# Reading the interface of a minibinder against ActB

The surface of Protein ActB that this minibinder covers is built from helices and their adjoining loops. It mixes acidic and basic side chains with aromatic and aliphatic ones. The binder is a helical chain of 90 residues. All structures and changes in binding described here are computed from modelled interfaces, and none has been measured.

Target sequence: MSLYINEMHILDMRFAAHVSVAEFEQWLARIQHYFEHQRNFVLIMQTDENTEFPEEYRAIQGKWYKQYKQDFYQYCLGFARIAQDDEDRIRLDTPALHKAWHVPYFVSVDKTEAMQWAMQRYL

Starting binder: MSTAARLLERLESALAEVRSLEEFFRFYDDARALAAELKDEIVEESGLSPRRVEKLLKDVLEDLAWIYFFSVPDKEEARVYEYAIRKAKQ

The predicted pose of the binder on its target:
């Protein structure tokens, strides 16, 4: 008789209000932790309507992505976005964005649906 | 089809025809102008606040830069971001 243990790692991350540079870098570092330990994960992202990112965030994110994009493709089993409303869903759920991430991609206004989709990446 | 959905379809179609960084910069300027032109119609049609629509349109423009970023050589990636950031402040 053998023991099977399956771990499902889901990063459920939400940006709200004023995001500092330190908080933005912490978000990237938490994802990077999975790369360093060679562990699969599913990413769920939600950005609240009134969120303000630091001015530098695109430069920080771009530099990070250039370094880690191959790791992201390898370890991210899926990337789900939770949209604020239907207009946000229309923005996020385009053929171009489905191709751009190079991982399975899902968009919903319903967090329960996004969580169910995320768990399905492990089945 | 909503005005926002039509805007997105036009912009994705136009982006697919971009073949160089110079063409991307021209496309990006045109996209900003079209979004500004359609803002009030989107506000009225969606029922969202003007501030919410303005944020959505800025996010659309940033998404277009991301999509192009995935298609260019690594050495040109920083120029795409620098351009998009500079225009967003205008």
């Amino acid at each position: 008789m053998s023991l099977y243990i399956n771990e499902m790692h889901i990063l459920d991350m939400r940006f709200a209000a004023h995001v500092s540079v330190a908080e933005f870098e912490q978000w990237l570092a938490r994802i990077q932790h999975y790369f360093e330990h060679q562990r699969n994960f599913v990413l769920i992202m939600q950005t609240d309507e009134n969120t303000e990112f630091p001015e530098e965030y695109r430069a920080i994110q771009g530099k990070w992505y250039k370094q880690y994009k191959q790791d992201f493709y390898q370890y991210c089993l899926g990337f789900a976005r939770i949209a604020q409303d239907d207009e946000d869903r229309i923005r996020l759920d385009t053929p171009a964005l489905h191709k751009a991430w190079h991982v399975p991609y899902f968009v919903s206004v319903d967090k329960t649906e996004a969580m169910q989709w995320a768990m399905q990446r492990y089945l | 089809m909503s005005t926002a959905a039509r805007l997105l379809e036009r912009l994705e179609s136009a982006l697919a025809e971009v073949r160089s960084l110079e063409e991307f910069f021209r496309f990006y300027d045109d996209a900003r102008a079209l979004a500004a032109e359609l803002k009030d119609e989107i506000v009225e049609e969606s029922g969202l606040s003007p501030r919410r629509v303005e944020k959505l349109l800025k996010d659309v423009l940033e998404d277009l830069a991301w999509i192009y970023f995935f298609s260019v050589p690594d050495k040109e990636e920083a120029r795409v971001y620098e351009y998009a950031i500079r225009k967003a402040k205008q």

Each mutant is made from the working design, the best one so far, and compared with it.

## 1. K55H

Predicted binding is reduced by K55H, in binder helix 3. A long, positively charged side chain gives way to a shorter, mostly neutral ring. Neither the start nor this mutant can be placed reliably on the target, so contacts cannot explain the loss.

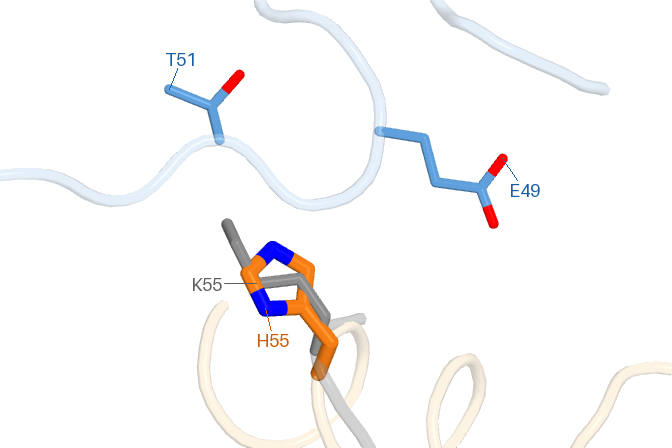
K55H near target E49 and T51, with the old side chain gray, the new one orange and target residues blue. Only one of the repeated predictions is pictured each time, with dashes for its possible hydrogen bonds; a bond that most other predictions lack is treated as absent in the text.

## 2. E77I

E77I, in helix 4, makes a poorer predicted binder. It trades a carboxylate for a branched hydrocarbon, but the docking remains uncertain and offers no structural reason. The glutamate stays.

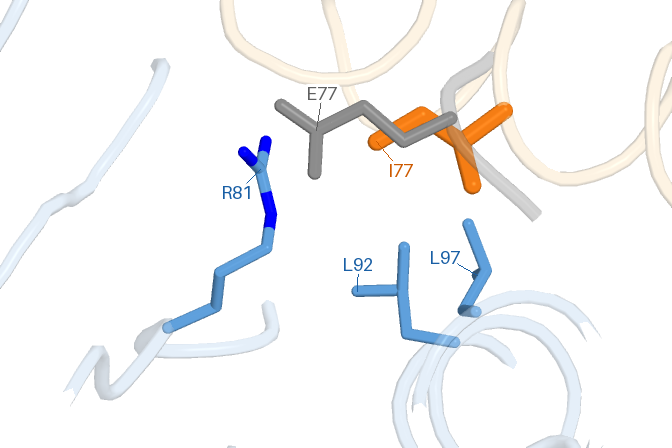
E77I with target R81, L92 and L97, the old binder laid onto the new pose.

## 3. D74A

D74A also brings a predicted loss. Alanine generally suits a helix, yet putting it in place of this helix 4 acid does not help. Again there is no trustworthy pose to interpret.

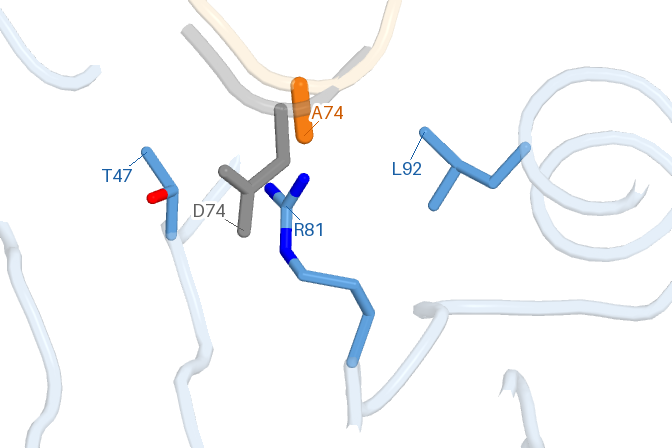
D74A with target T47, R81 and L92, the old binder superposed on the new pose.

## 4. R52N

With R52N, predicted binding is weaker. Helix 3 exchanges a long cation for a short neutral amide, and its partners, if any, cannot be assigned. The start remains the working design.

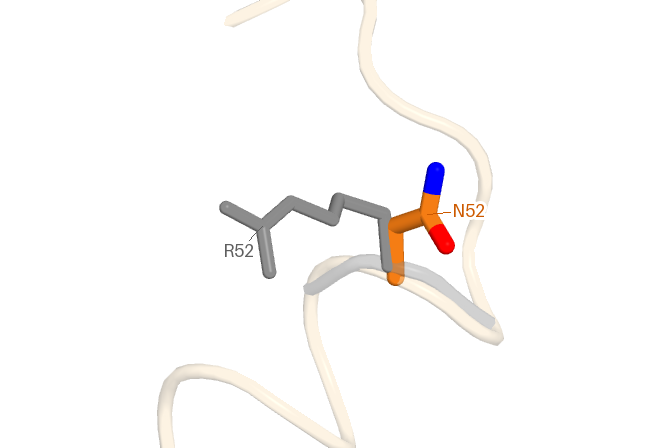
R52N, with the old binder laid onto the new pose and no target residue close enough to draw.

## 5. D59Q

Predicted binding is greatly improved by D59Q. The binder now takes a well-defined position, with its Q59, on helix 3, lying against target R91.

An aspartate might seem the natural partner for arginine, but target D88 is also nearby. Glutamine may help by removing a negative charge there, by reaching farther along the arginine, or by favoring the helix. With no reliable earlier pose, these explanations cannot be separated. D59Q is carried forward.

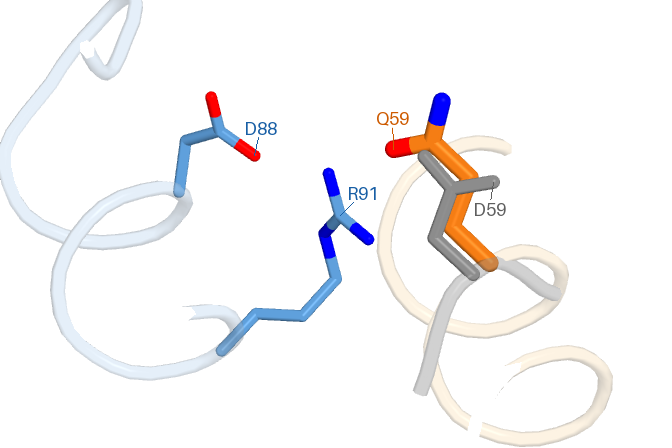
D59Q beside target D88 and R91.

## 6. K55R

K55R reduces predicted binding. Binder K55 hydrogen-bonds to the backbone of target E49 and T51, in a loop. Arginine keeps the T51 bond and rests against target N50, but gives up the bond to E49. Elsewhere, binder L48 and L56 lose their packing on target D85 and E87 respectively, and binder D74 loses its salt bridge to target K66.

Since the charge is conserved, the loop probably prefers the geometry of lysine's compact amine to a broad guanidinium group.

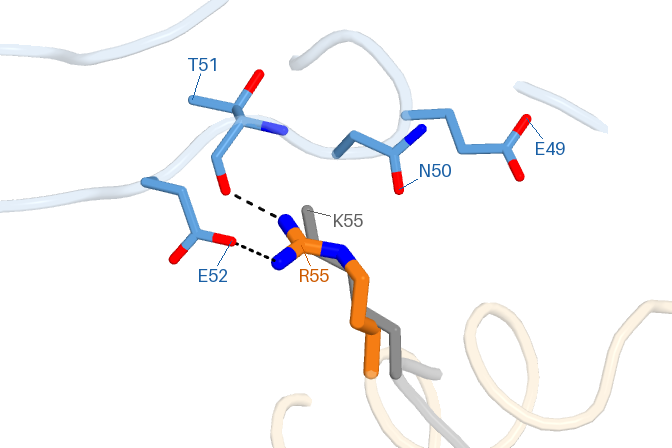
K55R with target E49, N50, T51 and E52.

## 7. W66F

The W66F mutant is a poorer predicted binder. On helix 3, the tryptophan spreads across target R58, Q61, G62, Y65 and W101. Phenylalanine holds most of this surface but no longer reaches Y65, and a new hydrogen bond from binder Y81 to the backbone of target R58 does not compensate. The smaller ring appears to underfill the site.

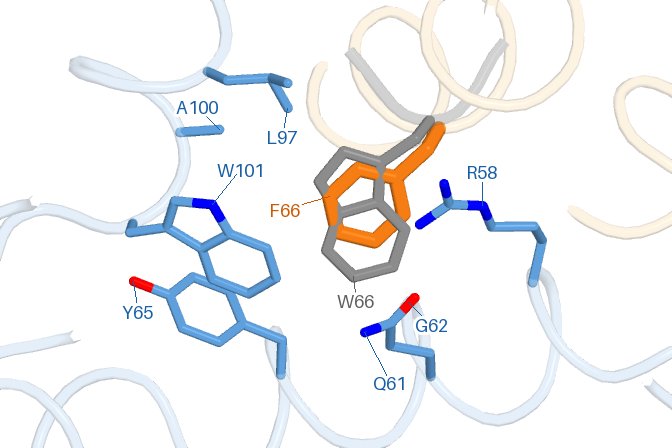
W66F among target R58, Q61, G62, Y65, L97, A100 and W101.

## 8. E62Q

E62Q gives a predicted loss. Binder E62, on helix 3, hydrogen-bonds to target Y57, whereas glutamine only grazes target R58. The side chains are similar in size, suggesting that the charged carboxylate is the better acceptor for the tyrosine hydroxyl.

Other contacts shift too. Binder R52 gains a salt bridge to target E49 and binder K89 meets target E55, while binder F69 loses its backbone hydrogen bond to target K66 and binder F70 stops packing against that lysine.

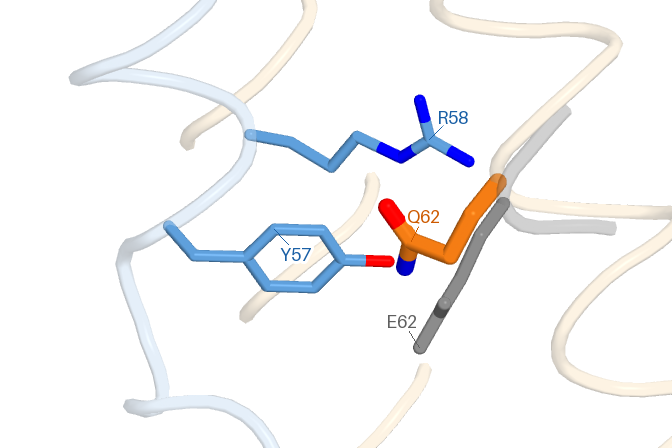
E62Q beside target Y57 and R58.

## 9. E12S

Predicted binding is much weaker with E12S. From helix 1, the glutamate lies against target P95 and A96 and hydrogen-bonds to the A96 backbone. These residues begin a target helix, where exposed backbone NH groups commonly welcome a carboxylate.

Serine seems too short for that role and merely brushes target T94, P95 and A96. Binder L48 also slips off target D85, although binder R52 gains a salt bridge to target E49.

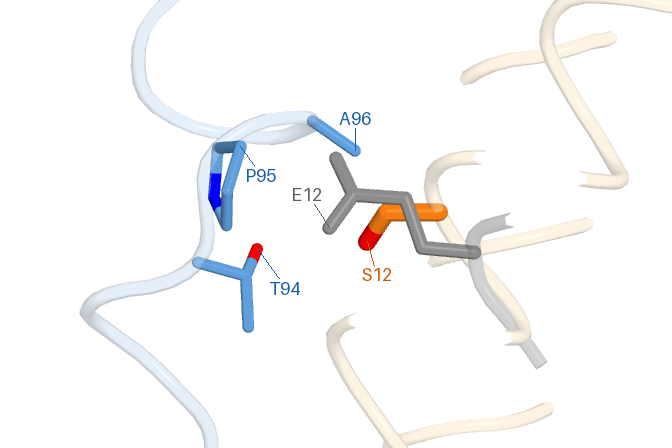
E12S with target T94, P95 and A96.

## 10. L48P

L48P causes a large predicted loss. The leucine sits in the binder loop before helix 3 and leans on target D85 and E87. With proline, the binder no longer has a dependable placement at all. Proline both shortens the side chain and restricts the backbone, so lost packing or a distorted loop could be responsible.

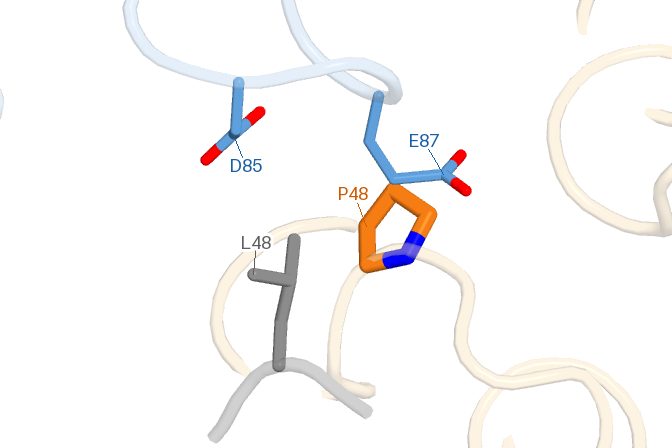
L48P with target D85 and E87, the mutant laid onto the earlier design's pose.

## 11. F70I

F70I makes a better predicted binder. At the end of helix 3, phenylalanine contacts target Y65 and K66; isoleucine retains these and adds target A100. A branched aliphatic group may fit this spot more comfortably than a flat ring.

The gain could also reflect a wider adjustment. Binder A4 meets target I90, binder L8 moves from I90 to target T94, and binder Y81 bonds to the backbone of target R58, while the backbone bond from binder F69 to target K66 disappears. The working design is now D59Q/F70I.

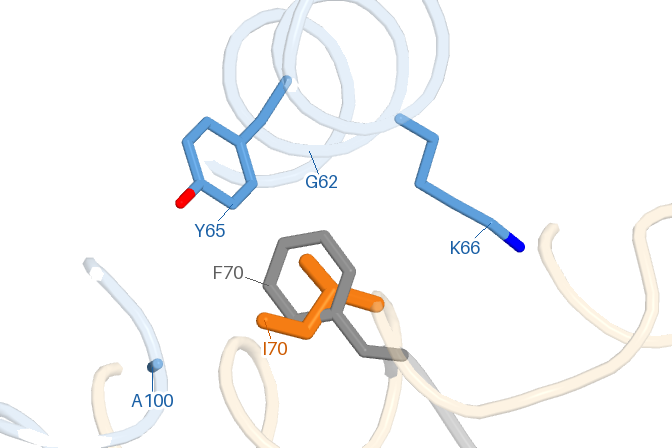
F70I among target G62, Y65, K66 and A100.

## 12. L56R

Predicted binding is sharply reduced by L56R. The helix 3 leucine rests on target E87 and D88, while arginine instead forms salt bridges with target E49 and D85. Binder S46 and L48 lose their packing on target E87 and D85 respectively, and binder L8 replaces A4 against target I90.

An acidic patch does not automatically reward another positive charge. Here the new salt bridges seem to be worth less than the close packing they displace.

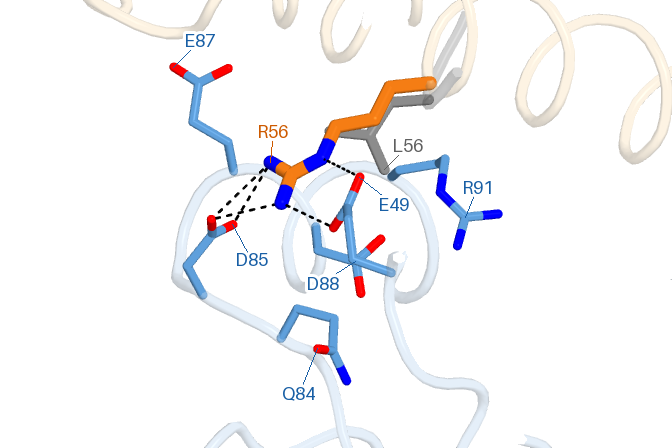
L56R with target E49, Q84, D85, E87, D88 and R91.

## 13. I70D

I70D is a far poorer predicted binder. Where isoleucine covers target Y65, K66 and A100, aspartate makes only glancing contact with Y65 and forms no salt bridge with the lysine. Binder A4, L8 and I67 also come away from target I90, T94 and A96 respectively, although L8 returns to I90 and binder F69 regains its backbone bond to target K66.

The likely problem is a short, strongly hydrated acid in a place suited to nonpolar packing.

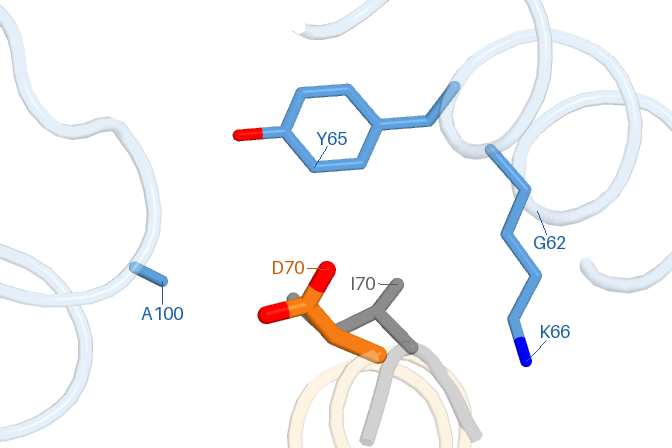
I70D with target G62, Y65, K66 and A100.

## 14. F69V

Predicted binding is essentially unchanged by F69V. The phenylalanine, on helix 3, lies across target G62, K63 and K66. Valine gives up that packing and makes a hydrogen bond to K66 through its backbone. Either the ring contributes little overall or the new bond offsets its removal. The working design keeps F69.

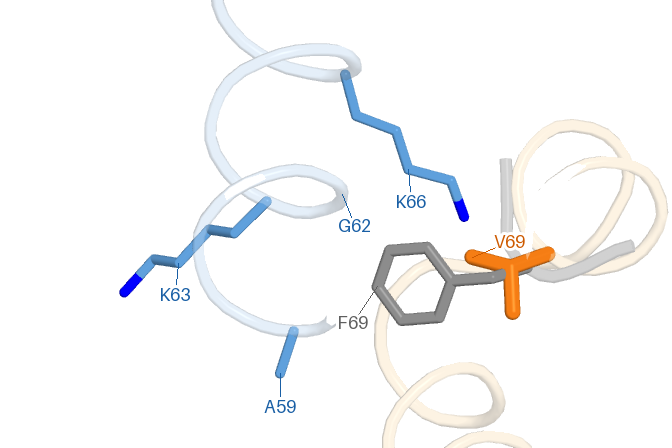
F69V beside target A59, G62, K63 and K66.

## 15. I67Y

I67Y leads to much weaker predicted binding. Isoleucine, on helix 3, nestles against target A96 and L97, but tyrosine keeps only A96. In helix 1, binder A4 loses its packing on target I90, and binder L8 and E12 lose theirs on target T94. New contacts, including a hydrogen bond from binder Q59 to target R91, do not make up the difference.

Tyrosine is plausibly too long for this site and disturbs the seating of helix 1.

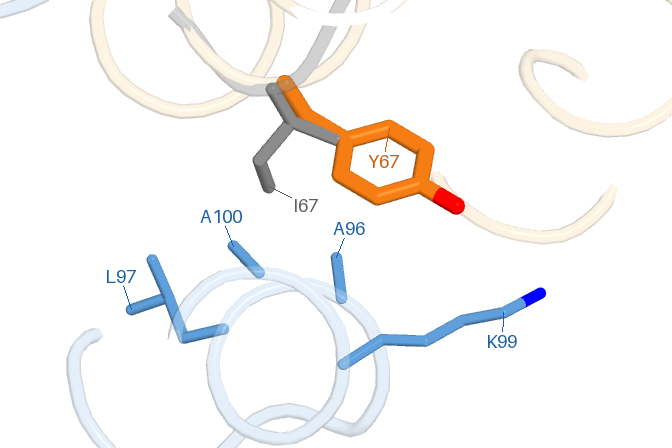
I67Y with target A96, L97, K99 and A100.

## 16. F69A

F69A produces a large predicted gain. The ring's packing on target G62, K63 and K66 is gone, and alanine scarcely reaches K66. Binder E62 now packs against target Y57, while binder I70 loses target A100, so that contact is apparently dispensable.

The contacts alone do not explain so large a gain. Alanine may let the helices settle together while also stabilizing binder helix 3. Valine, which is bulkier and less suited to a helix, would offer less of either benefit, consistent with its neutral result. F69A joins the working design.

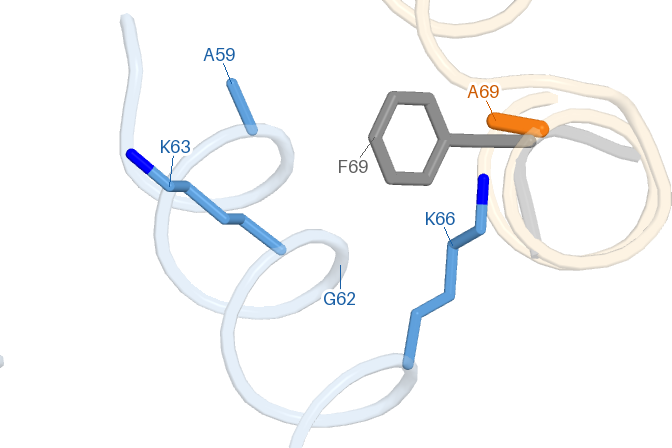
F69A beside target A59, G62, K63 and K66.

## 17. W66I

With W66I, predicted binding is greatly reduced. Of the tryptophan's partners, target R58, Q61, G62, Y65 and W101, isoleucine retains only R58. Binder A4, L8 and I67 also lose their respective contacts with target I90, T94 and A96.

Taken with the milder loss for phenylalanine, this suggests that hydrophobicity alone is insufficient and that the site favors a broad aromatic face.

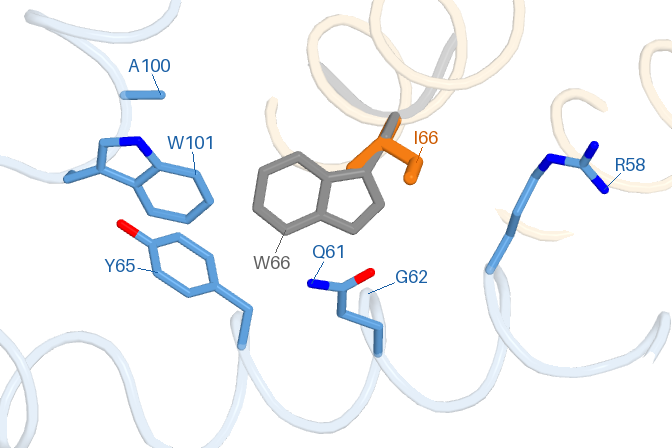
W66I among target R58, Q61, G62, Y65, A100 and W101.

## 18. L56I

L56I leaves predicted binding about the same. Isoleucine keeps the leucine's contact with target E87 and exchanges target D88 for R91, while binder R52 gains a salt bridge to D88. Set beside the arginine mutant, this suggests that a medium aliphatic side chain matters more than its exact branching. The replacement is not carried forward.

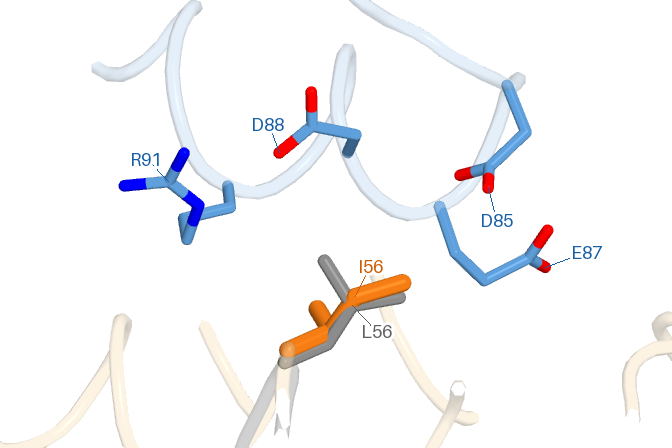
L56I with target D85, E87, D88 and R91.

## The final design and what ActB wants from a binder

The best design overall is D59Q/F69A/F70I, a far better predicted binder than the start, with a confidently modelled interface.

Final binder: MSTAARLLERLESALAEVRSLEEFFRFYDDARALAAELKDEIVEESGLSPRRVEKLLKQVLEDLAWIYAISVPDKEEARVYEYAIRKAKQ

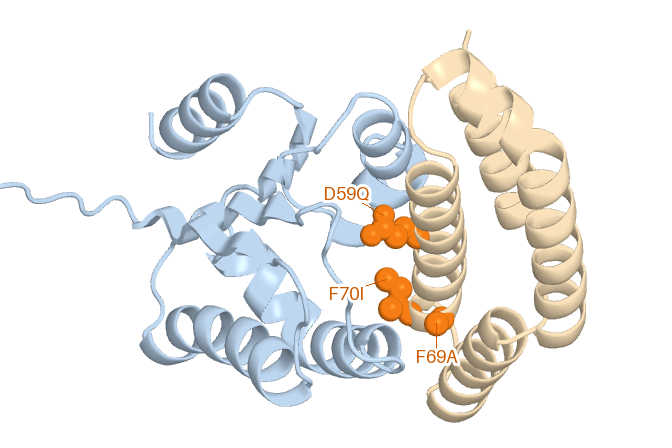
The whole final complex, with the target pale blue, the binder pale orange and the side chains of D59Q/F69A/F70I as orange spheres.

The predictions favor an interface centered on binder helix 3. Its nonpolar core calls for tryptophan at 66, spanning the target surface from R58 to Y65 and reaching W101. Compact aliphatic side chains suit position 67, against target A96 and L97, and position 70, against target Y65 and K66. At neighboring 69, alanine does best despite touching very little.

Around that core, the favored polar groups have a particular reach and charge: glutamine at 59 against target R91, glutamate at 62 for target Y57, lysine at 55 for the backbone of target E49 and T51, and glutamate at 12 for the backbone of target A96. The acidic target patch of D85, E87 and D88 is well served by packing from leucine at 48 and leucine or isoleucine at 56.

Salt bridges complete the final model. Binder R52 pairs with target E49 and D85, and binder D74 and E77 with target K66, which is compatible with the early losses at those positions without establishing their cause. Binder D63 pairs with target R58 and R91, and binder K89 with target E55, though no mutant tests them.

The predictions argue against shrinking binder residues 12 or 66, neutralizing 62, and swapping K55 for arginine or histidine. They also disfavor aspartate at 59 or 70, tyrosine at 67, proline at 48, and an arginine at 56 that gains salt bridges at the expense of packing.